# Designing a nanobody against an Aquirufa LytR/AlgR family response regulator

The target is a LytR/AlgR family response regulator transcription factor from Aquirufa.

Target sequence, possibly a single domain: MTVTIRKEQSCTLVIGDQTICIKDILRIEGEGNYSKFHMQDGSKIISCRTLKYFEPYLLERGFIRPSKSAIVNMNAIQAIDFNIHKSIRLVNQHQVTISRRQIKPLKDLFKAAAQQS

Starting nanobody, numbered sequentially along the chain: QVQLVESGGGLVQAGGSLRLSCAASGISLSDYLLAWYRQDPGKQRALVARINILRNTNYDDSVKGRFTISRDNAKNTVHLQMNSLKPEDTAVYYCNADGGFDRAEYWGQGTQVTVSS

Backbone model:
Amino acid sequence: MTVTIRKEQSCTLVIGDQTICIKDILRIEGEGNYSKFHMQDGSKIISCRTLKYFEPYLLERGFIRPSKSAIVNMNAIQAIDFNIHKSIRLVNQHQVTISRRQIKPLKDLFKAAAQQS
Amino acid sequence: QVQLVESGGGLVQAGGSLRLSCAASGISLSDYLLAWYRQDPGKQRALVARINILRNTNYDDSVKGRFTISRDNAKNTVHLQMNSLKPEDTAVYYCNADGGFDRAEYWGQGTQVTVSS
């Protein structure tokens, strides 16, 4: 299974025989040696690469890593709770837990982002 | 008591512009995913545009490039700038605020937009 990254156009990923636009990704779930892409349309795409493989490309393009098991598209975020739920709620109602190590870095990131006009 | 009140709808000729506004009382919109939906007779409400707590936006394909959603957290409002209007844009438009987790979802009463040919 070959994964190809295109930096210059549409910001796409090629996974097997599928080309996907990264803006259509809600989140990516790590499952052992595999990554499961949860798409906006409800479909799921499996990659033989781990989250660590995708992280450098996606973190530069509007994604965050709230835990070792998840990468999340910032565009898919409905709500964030750093205190009680320690979770991110996505527009499809799925909740992603924020690891203890990521609470402060994500608080700082989202504070800066919320202050932009 | 929480209220969302839409304004700015009306009758406009094709090619024209309208700016919808939604003002909230009883809640602070800053923590809410905000959206505009439209409803056609006999159909369910459909998402037109949304803007999350980080100001990331998503648009239905039919309005991309013509409509712009924005939020003003200081004035507790959300807006939809509607340019290059088409007769197909005729609908009742609803303001929506969704807080996720344990927070309630709120809807406005709707504002009619009518685009004549």
């Amino acid at each position: 299974m070959t994964v190809t990254i295109r930096k210059e156009q549409s910001c796409t990923l090629v996974i097997g025989d599928q080309t996907i636009c990264i803006k259509d990704i809600l989140r990516i779930e790590g499952e052992g040696n595999y990554s499961k892409f949860h798409m906006q349309d409800g479909s799921k795409i499996i990659s033989c690469r781990t989250l660590k493989y995708f992280e450098p490309y996606l973190l530069e393009r509007g994604f965050i890593r709230p835990s070792k098991s998840a990468i999340v598209n910032m565009n898919a975020i409905q709500a964030i709770d750093f205190n009680i739920h320690k979770s991110i709620r996505l527009v499809n109602q799925h909740q992603v837990t924020i690891s203890r190590r990521q609470i402060k870095p994500l608080k700082d990131l989202f504070k800066a982002a919320a202050q932009q006009s | 008591q929480v209220q969302l009140v839409e304004s700015g709808g009306g009758l406009v000729q094709a090619g024209g512009s309208l700016r919808l506004s939604c003002a909230a009382s009883g809640i602070s919109l800053s923590d809410y995913l905000l959206a505009w939906y439209r409803q056609d007779p006999g159909k369910q409400r459909a998402l037109v545009a949304r803007i999350n707590i980080l100001r990331n936006t998503n648009y239905d394909d039919s309005v991309k490039g013509r409509f712009t959603i924005s939020r003003d957290n200081a004035k507790n409002t959300v807006h939809l700038q509607m340019n290059s209007l088409k007769p197909e844009d005729t609908a009742v438009y609803y303001c929506n605020a969704d807080g996720g987790f344990d927070r309630a979802e709120y809807w406005g009463q709707g504002t009619q937009v009518t685009v004549s040919s």

Every structure and every change in binding here comes from prediction, not measurement.

## Round 1: L33S and D102F

The binder's L33, in CDR1, rests against target Q78, while its D102, in CDR3, only grazes target H85. In the L33S and D102F mutant, predicted binding is greatly diminished, and the starting design remains the running best.

The mutant has no reliable placement on the target, so there are no new contacts to read. Either mutation, or the combination, could be responsible.

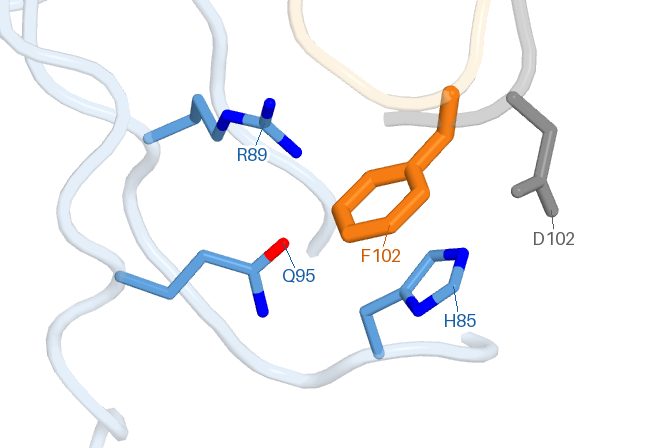
D102F overlaid on the earlier design's pose, with the old side chain gray, the new one orange, and target H85, R89 and Q95 blue. The close-ups each come from a single predicted structure, whose polar contacts are dashed; some don't hold up in repeat predictions, and the text doesn't count them.

## Round 2: S30K and L54F

In the binder's CDR1, S30 makes no lasting contact; in CDR2, L54 lies against target M74 and F110. The predicted verdict on S30K with L54F is improved binding, and both enter the running best.

K30 now meets target A114, and F54 adds target I77, I80 and L109 to the leucine's partners. Binder N73 gains a hydrogen bond to the backbone of target A114, although binder N56 loses its bond to target N75 and binder D102 approaches the like-charged target D81. The larger ring probably fills this hydrophobic patch better, but its effect cannot be separated from the lysine's.

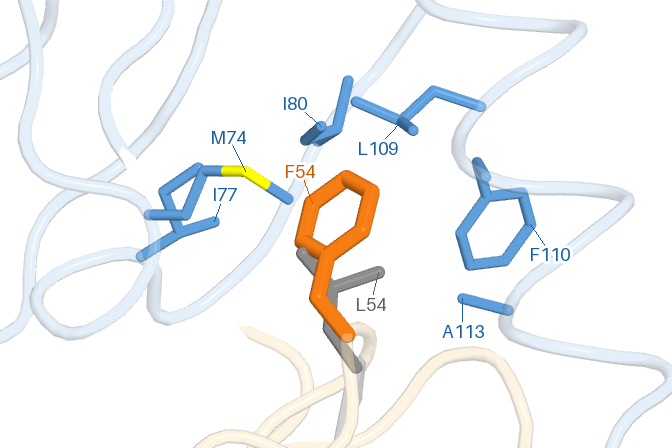
L54F among target M74, I77, I80, L109, F110 and A113.

## Round 3: R50K and N58D

Within CDR2, R50 leans on target V91 and N58 brushes target N75. Assessed with R50K and N58D, the binder is predicted to perform like the running best, and neither mutation is kept.

K50 hardly reaches target V91, D58 has no stable partner, and binder N56 recovers its hydrogen bond to target N75. These small losses and gains may cancel.

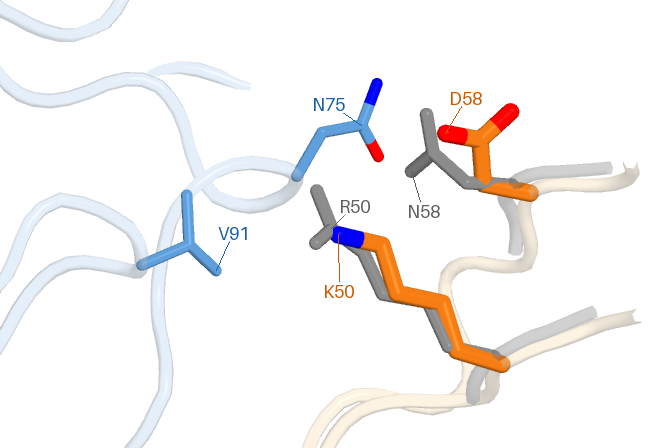
R50K and N58D with target N75 and V91.

## Round 4: R55N

R55, in CDR2, hydrogen-bonds to the target backbone at A113 and Q116, and also lies along Q116 and bonds to its side chain. R55N probably impairs binding, according to the prediction, so arginine stays.

N55 bonds to target S117 instead, and binder R71 and N73 also pick up contacts there. Asparagine seems too short to reproduce the arginine's network, and contacts with a possibly mobile chain end may be poor compensation.

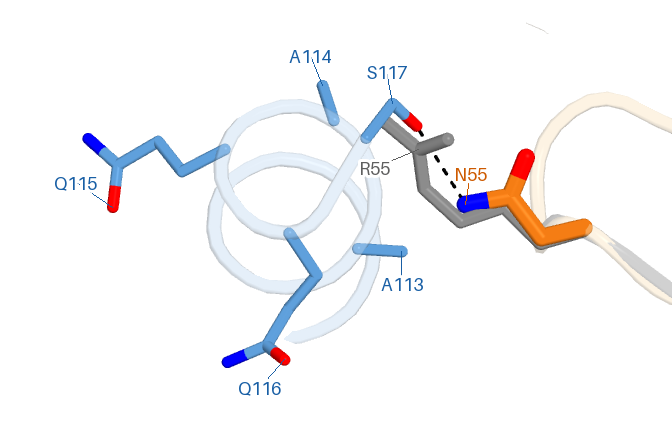
R55N beside target residues A113 through S117.

## Round 5: F54L and R103Y

The binder's F54 sits among target M74, I77, I80, L109 and F110, and its R103, in CDR3, skims target I80. Applied together, F54L and R103Y are predicted to be highly detrimental to binding, and both are dropped.

No dependable bound structure emerges. Leucine presumably gives up some hydrophobic contact, yet the starting design docks with L54, which suggests that R103Y shares the blame.

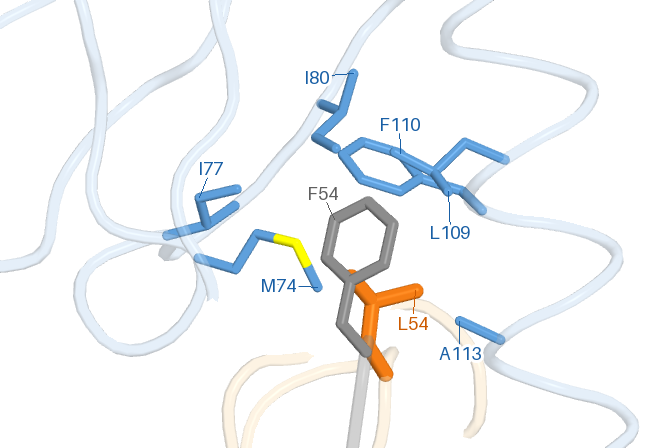
F54L with target M74, I77, I80, L109 and F110.

## Round 6: G100H

G100, in CDR3, passes lightly over target Q78 and A79. The G100H mutant shows sharply diminished predicted binding and is set aside.

Its position on the target is uncertain, but a lone mutation locates the problem. Glycine fits tight spaces and permits unusual backbone angles, so histidine may crowd the target strand or reshape the loop carrying binder F101.

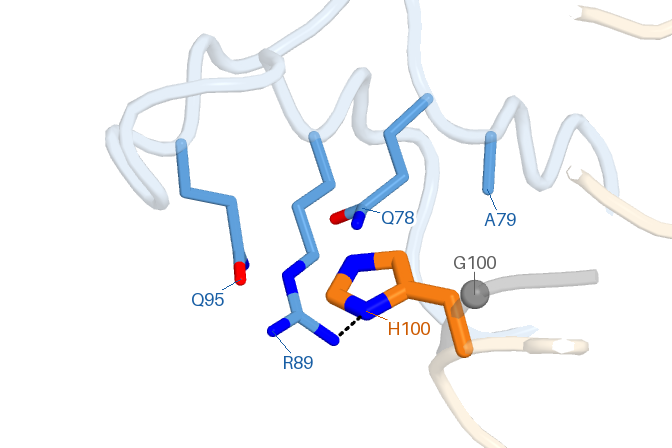
G100H near target Q78, A79, R89 and Q95.

## Round 7: N58H and F101H

Binder N58 has only marginal contact with target N75, whereas binder F101, in CDR3, nestles among target A79, I80, D81, H85, S87, I88, R89 and Q95. The computed verdict on N58H with F101H is much worse binding, leaving the running best unchanged.

The new contacts cannot be established. F101H is the likelier cause, since it puts a smaller, more polar ring into an extensively packed site, but it is not tested alone.

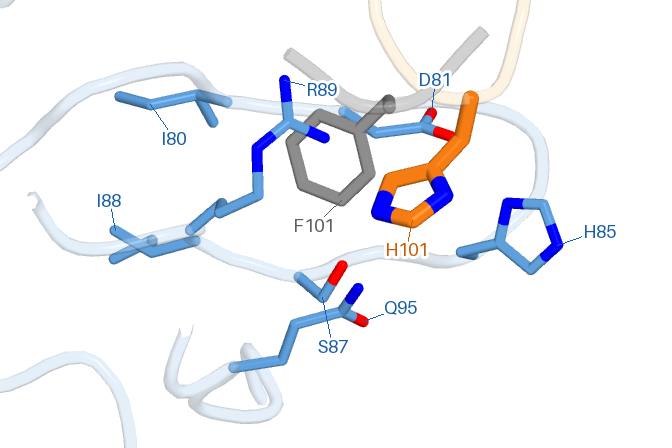
F101H with target I80, D81, H85, S87, I88, R89 and Q95.

## Round 8: F54I and F101L

Binder F54 occupies the patch around target M74 and F110, and binder F101 covers the strands bearing target I80 and I88. Assessed with F54I and F101L, the binder is expected to fall far short of the running best, so both phenylalanines remain.

The variant finds no convincing orientation. Both replacements are hydrophobic, which suggests that at least one site also needs the size or flat shape of an aromatic ring.

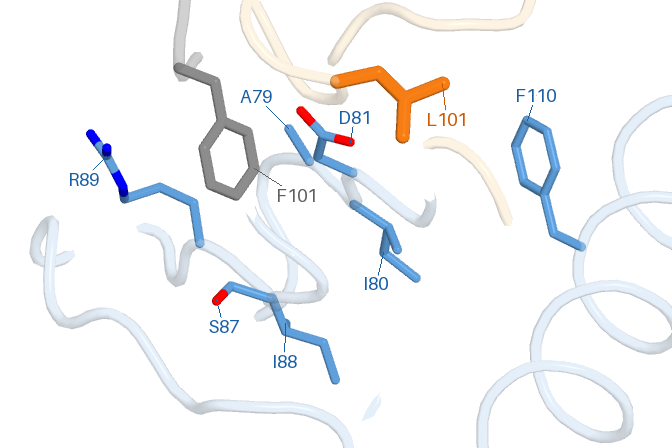
F101L overlaid on the earlier pose, with target A79, I80, D81, I88 and R89.

## Round 9: N52L and F54D

N52, in CDR2, hydrogen-bonds to the backbone of target M74 and I77, residues that binder F54 also touches. N52L with F54D probably impairs binding severely, as modelled, and the pair is discarded.

There is no trustworthy complex to inspect, but chemistry offers a reason against each mutation. Leucine's side chain cannot form hydrogen bonds, and aspartate would have to shed water to bury its charge among hydrophobic residues.

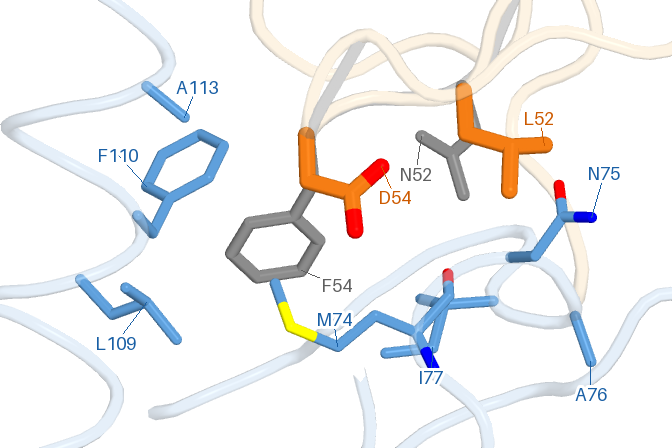
N52L and F54D overlaid on the earlier pose, with target M74, I77, L109 and F110.

## Round 10: N58S and G100D

Both binder residues make only glancing contacts, N58 with target N75 and G100 with target Q78 and A79. Applied to this binder, N58S and G100D are predicted to be very harmful to binding, and neither is retained.

The bound arrangement is unresolved. Position 58 tolerates a change in round 3, so suspicion falls on G100D, which adds bulk and a negative charge in the neighborhood of target D81.

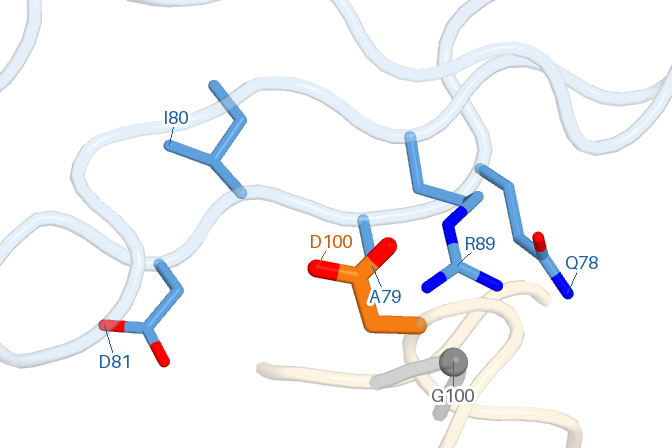
G100D overlaid on the earlier pose, with target Q78, A79, I80, D81 and R89.

## Round 11: N56D and G100I

N56, in CDR2, rests on target N75, and binder G100 just reaches target Q78 and A79. In the N56D and G100I mutant, predicted binding falls steeply, so the running best stands.

This variant also lacks a credible placement. Branched isoleucine may be hard to fit where glycine sits, although the new charge at position 56 could contribute.

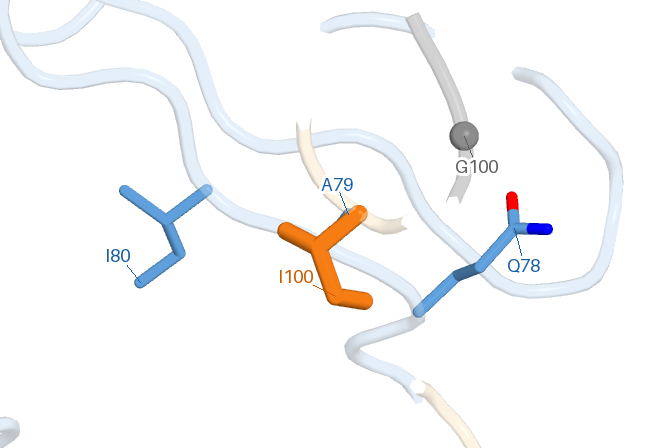
G100I overlaid on the earlier pose, with target Q78, A79 and I80.

## Round 12: I53T

I53, in CDR2, presses against target I77, A79, I80 and F110. The predicted verdict on I53T is greatly worsened binding, and isoleucine is kept.

Threonine's contacts cannot be assigned with confidence. It keeps the branched shape but is smaller and carries a hydroxyl, so it probably underfills the site and places a polar group in nonpolar surroundings.

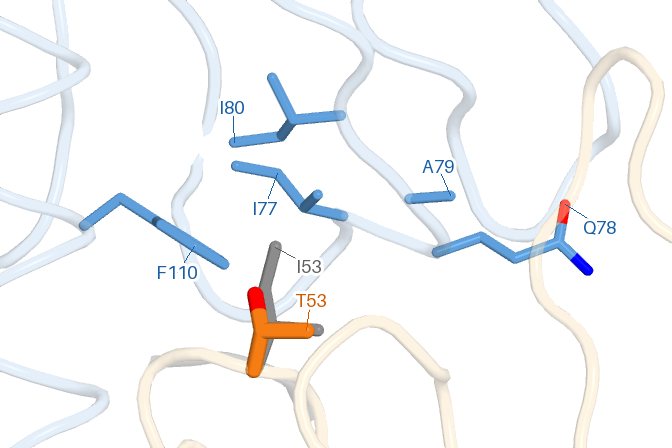
I53T among target I77, Q78, A79, I80 and F110.

## Round 13: R103W

The binder's R103 makes only faint contact with target I80. Assessed with R103W, the binder is predicted to underperform the running best by a wide margin, and the mutation is rejected.

No well-defined complex results, and the old contact does not explain so large a loss. Tyrosine here also accompanies a large loss in round 5, so CDR3 may need arginine's charge or flexibility.

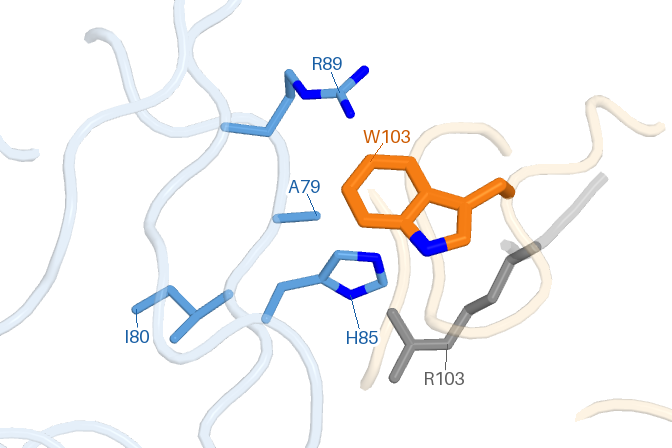
R103W overlaid on the earlier pose, with target A79, I80, H85 and R89.

## Round 14: L33S and N56L

Binder L33 lies against target Q78, and binder N56 against target N75. L33S with N56L probably improves binding, by prediction, and both join the running best.

S33 still touches target Q78 and now hydrogen-bonds to its backbone, while L56 contacts target M74 as well as N75. Binder R50 and T57 gain hydrogen bonds to target N75, and binder D98 loses its bond to target Q78. Serine may suit the exposed backbone while leucine extends the hydrophobic contact, though neither earns the credit alone. The loss in round 1 now points toward D102F or the different surrounding sequence.

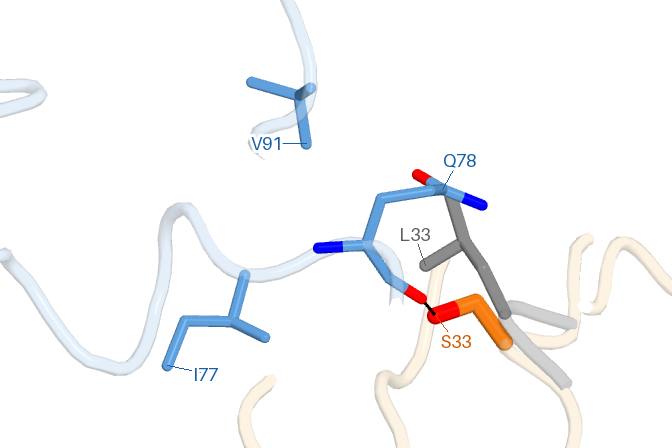
L33S beside target I77, Q78 and V91.

## Round 15: R50I and I53T

Binder R50 now bonds to the backbone of target N75 and touches target V91; binder I53 contacts target I80 and F110. Applied here, R50I and I53T are predicted to be strongly detrimental to binding, and neither carries forward.

The docking is unreliable. I53T alone causes a large loss in round 12 and may suffice again, so the cost of removing the arginine's hydrogen bond is unknown.

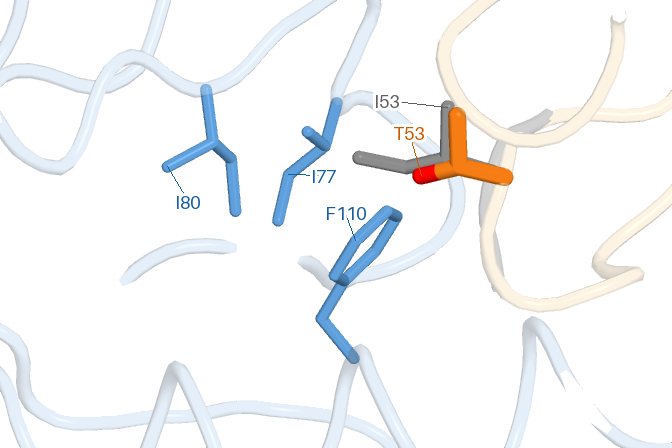
I53T overlaid on the earlier pose, with target I77, I80 and F110.

## Round 16: G100S and F101W

Binder G100 grazes target A79, and binder F101 fills its site around target I80, H85 and R89. The G100S and F101W mutant has diminished predicted binding and is not adopted.

S100 brushes target A79 and R89, and W101 keeps all of phenylalanine's partners. Binder D102 moves away from the like-charged target D81 but loses a hydrogen bond to target H85. The added bulk may shift the loop. The loss is milder than with other changes at these positions, perhaps because serine is small and tryptophan is a large, mostly nonpolar aromatic.

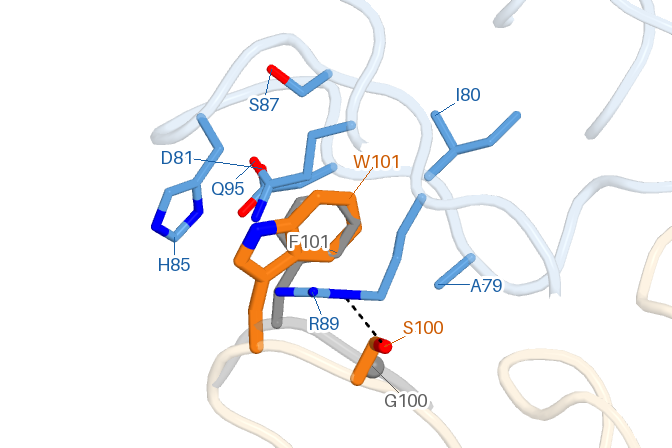
G100S and F101W with target A79, I80, D81, H85 and R89.

## Round 17: F54L and F101D

The binder's F54 covers the hydrophobic patch around target M74 and F110, and its F101 spans the strands around target I80 and I88. The computed verdict on F54L with F101D is far weaker binding, so the running best holds.

No clear binding geometry is found. Since the starting design accommodates L54, the stronger suspect is F101D, which removes the ring and sets a negative charge beside target D81.

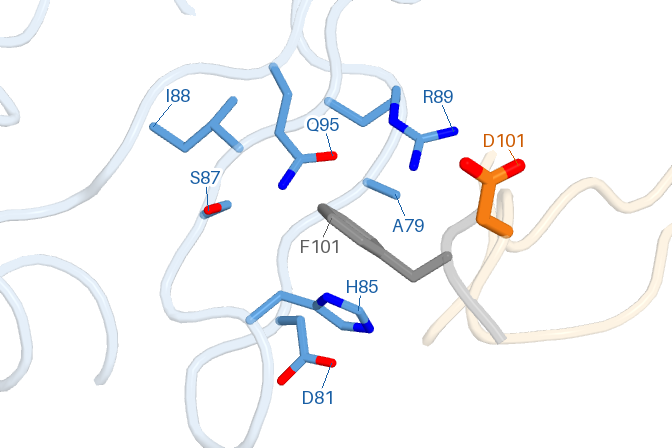
F101D overlaid on the earlier pose, with target A79, D81, H85, I88 and R89.

## Round 18: A104G

A104, in CDR3, has no consistent contact with the target. Assessed with A104G, the binder is predicted to outperform the running best, and it takes that place.

G104 has no steady partner either, but binder R103 gains a hydrogen bond to the backbone of target I80. Binder D98 recovers its bond to target Q78, and binder I53 again meets target A79. The effect appears indirect: glycine may let CDR3 settle more closely against the target strand.

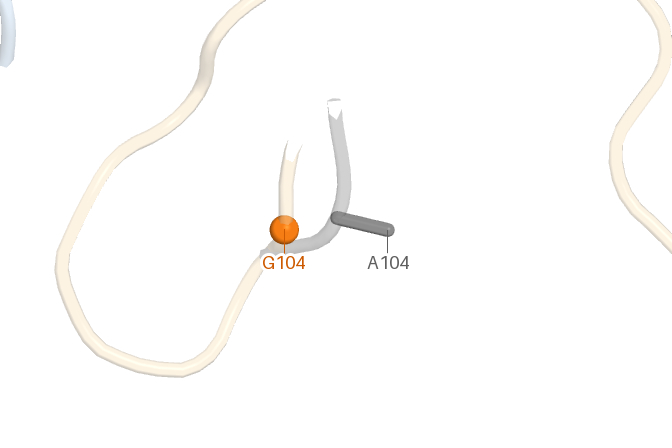
A104G, with no target residue close enough to be drawn.

## The design with S30K, L33S, L54F, N56L and A104G

The overall best design comes from round 18. Its modelled interface is confident, and it is predicted to bind far better than the start.

Final sequence: QVQLVESGGGLVQAGGSLRLSCAASGISLKDYSLAWYRQDPGKQRALVARINIFRLTNYDDSVKGRFTISRDNAKNTVHLQMNSLKPEDTAVYYCNADGGFDRGEYWGQGTQVTVSS

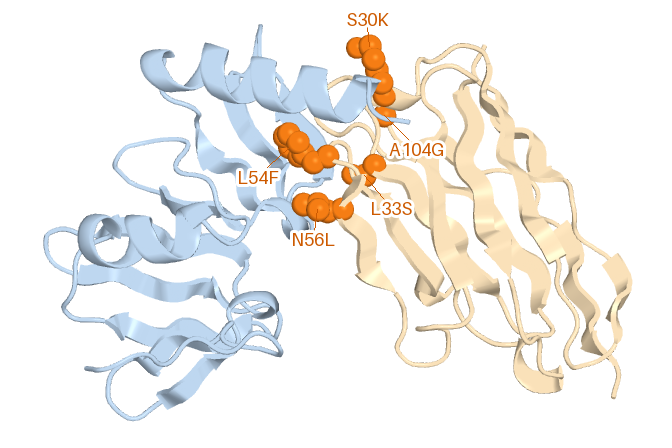
The whole final complex, with the target pale blue, the binder pale orange, and side chains that differ from the start as orange spheres.

## What this target wants from a binder

The predictions favor two hydrophobic anchors. In CDR2, I53 and aromatic F54, flanked by L56, cover the patch formed by target M74, I77, I80, L109 and F110. In CDR3, F101 lies across the target strands around I80 and I88.

Around these anchors, the favored design uses polar side chains that reach the target's backbone: binder S33, R50, N52, R103 and the long R55. Glycine is preferred at binder positions 100 and 104, probably for clearance or loop shape.

The predictions argue against threonine at binder position 53, asparagine at 55, bulk at 100 and aromatic rings at 103. On the evidence of paired mutations, they also discourage smaller or charged replacements for either anchoring phenylalanine.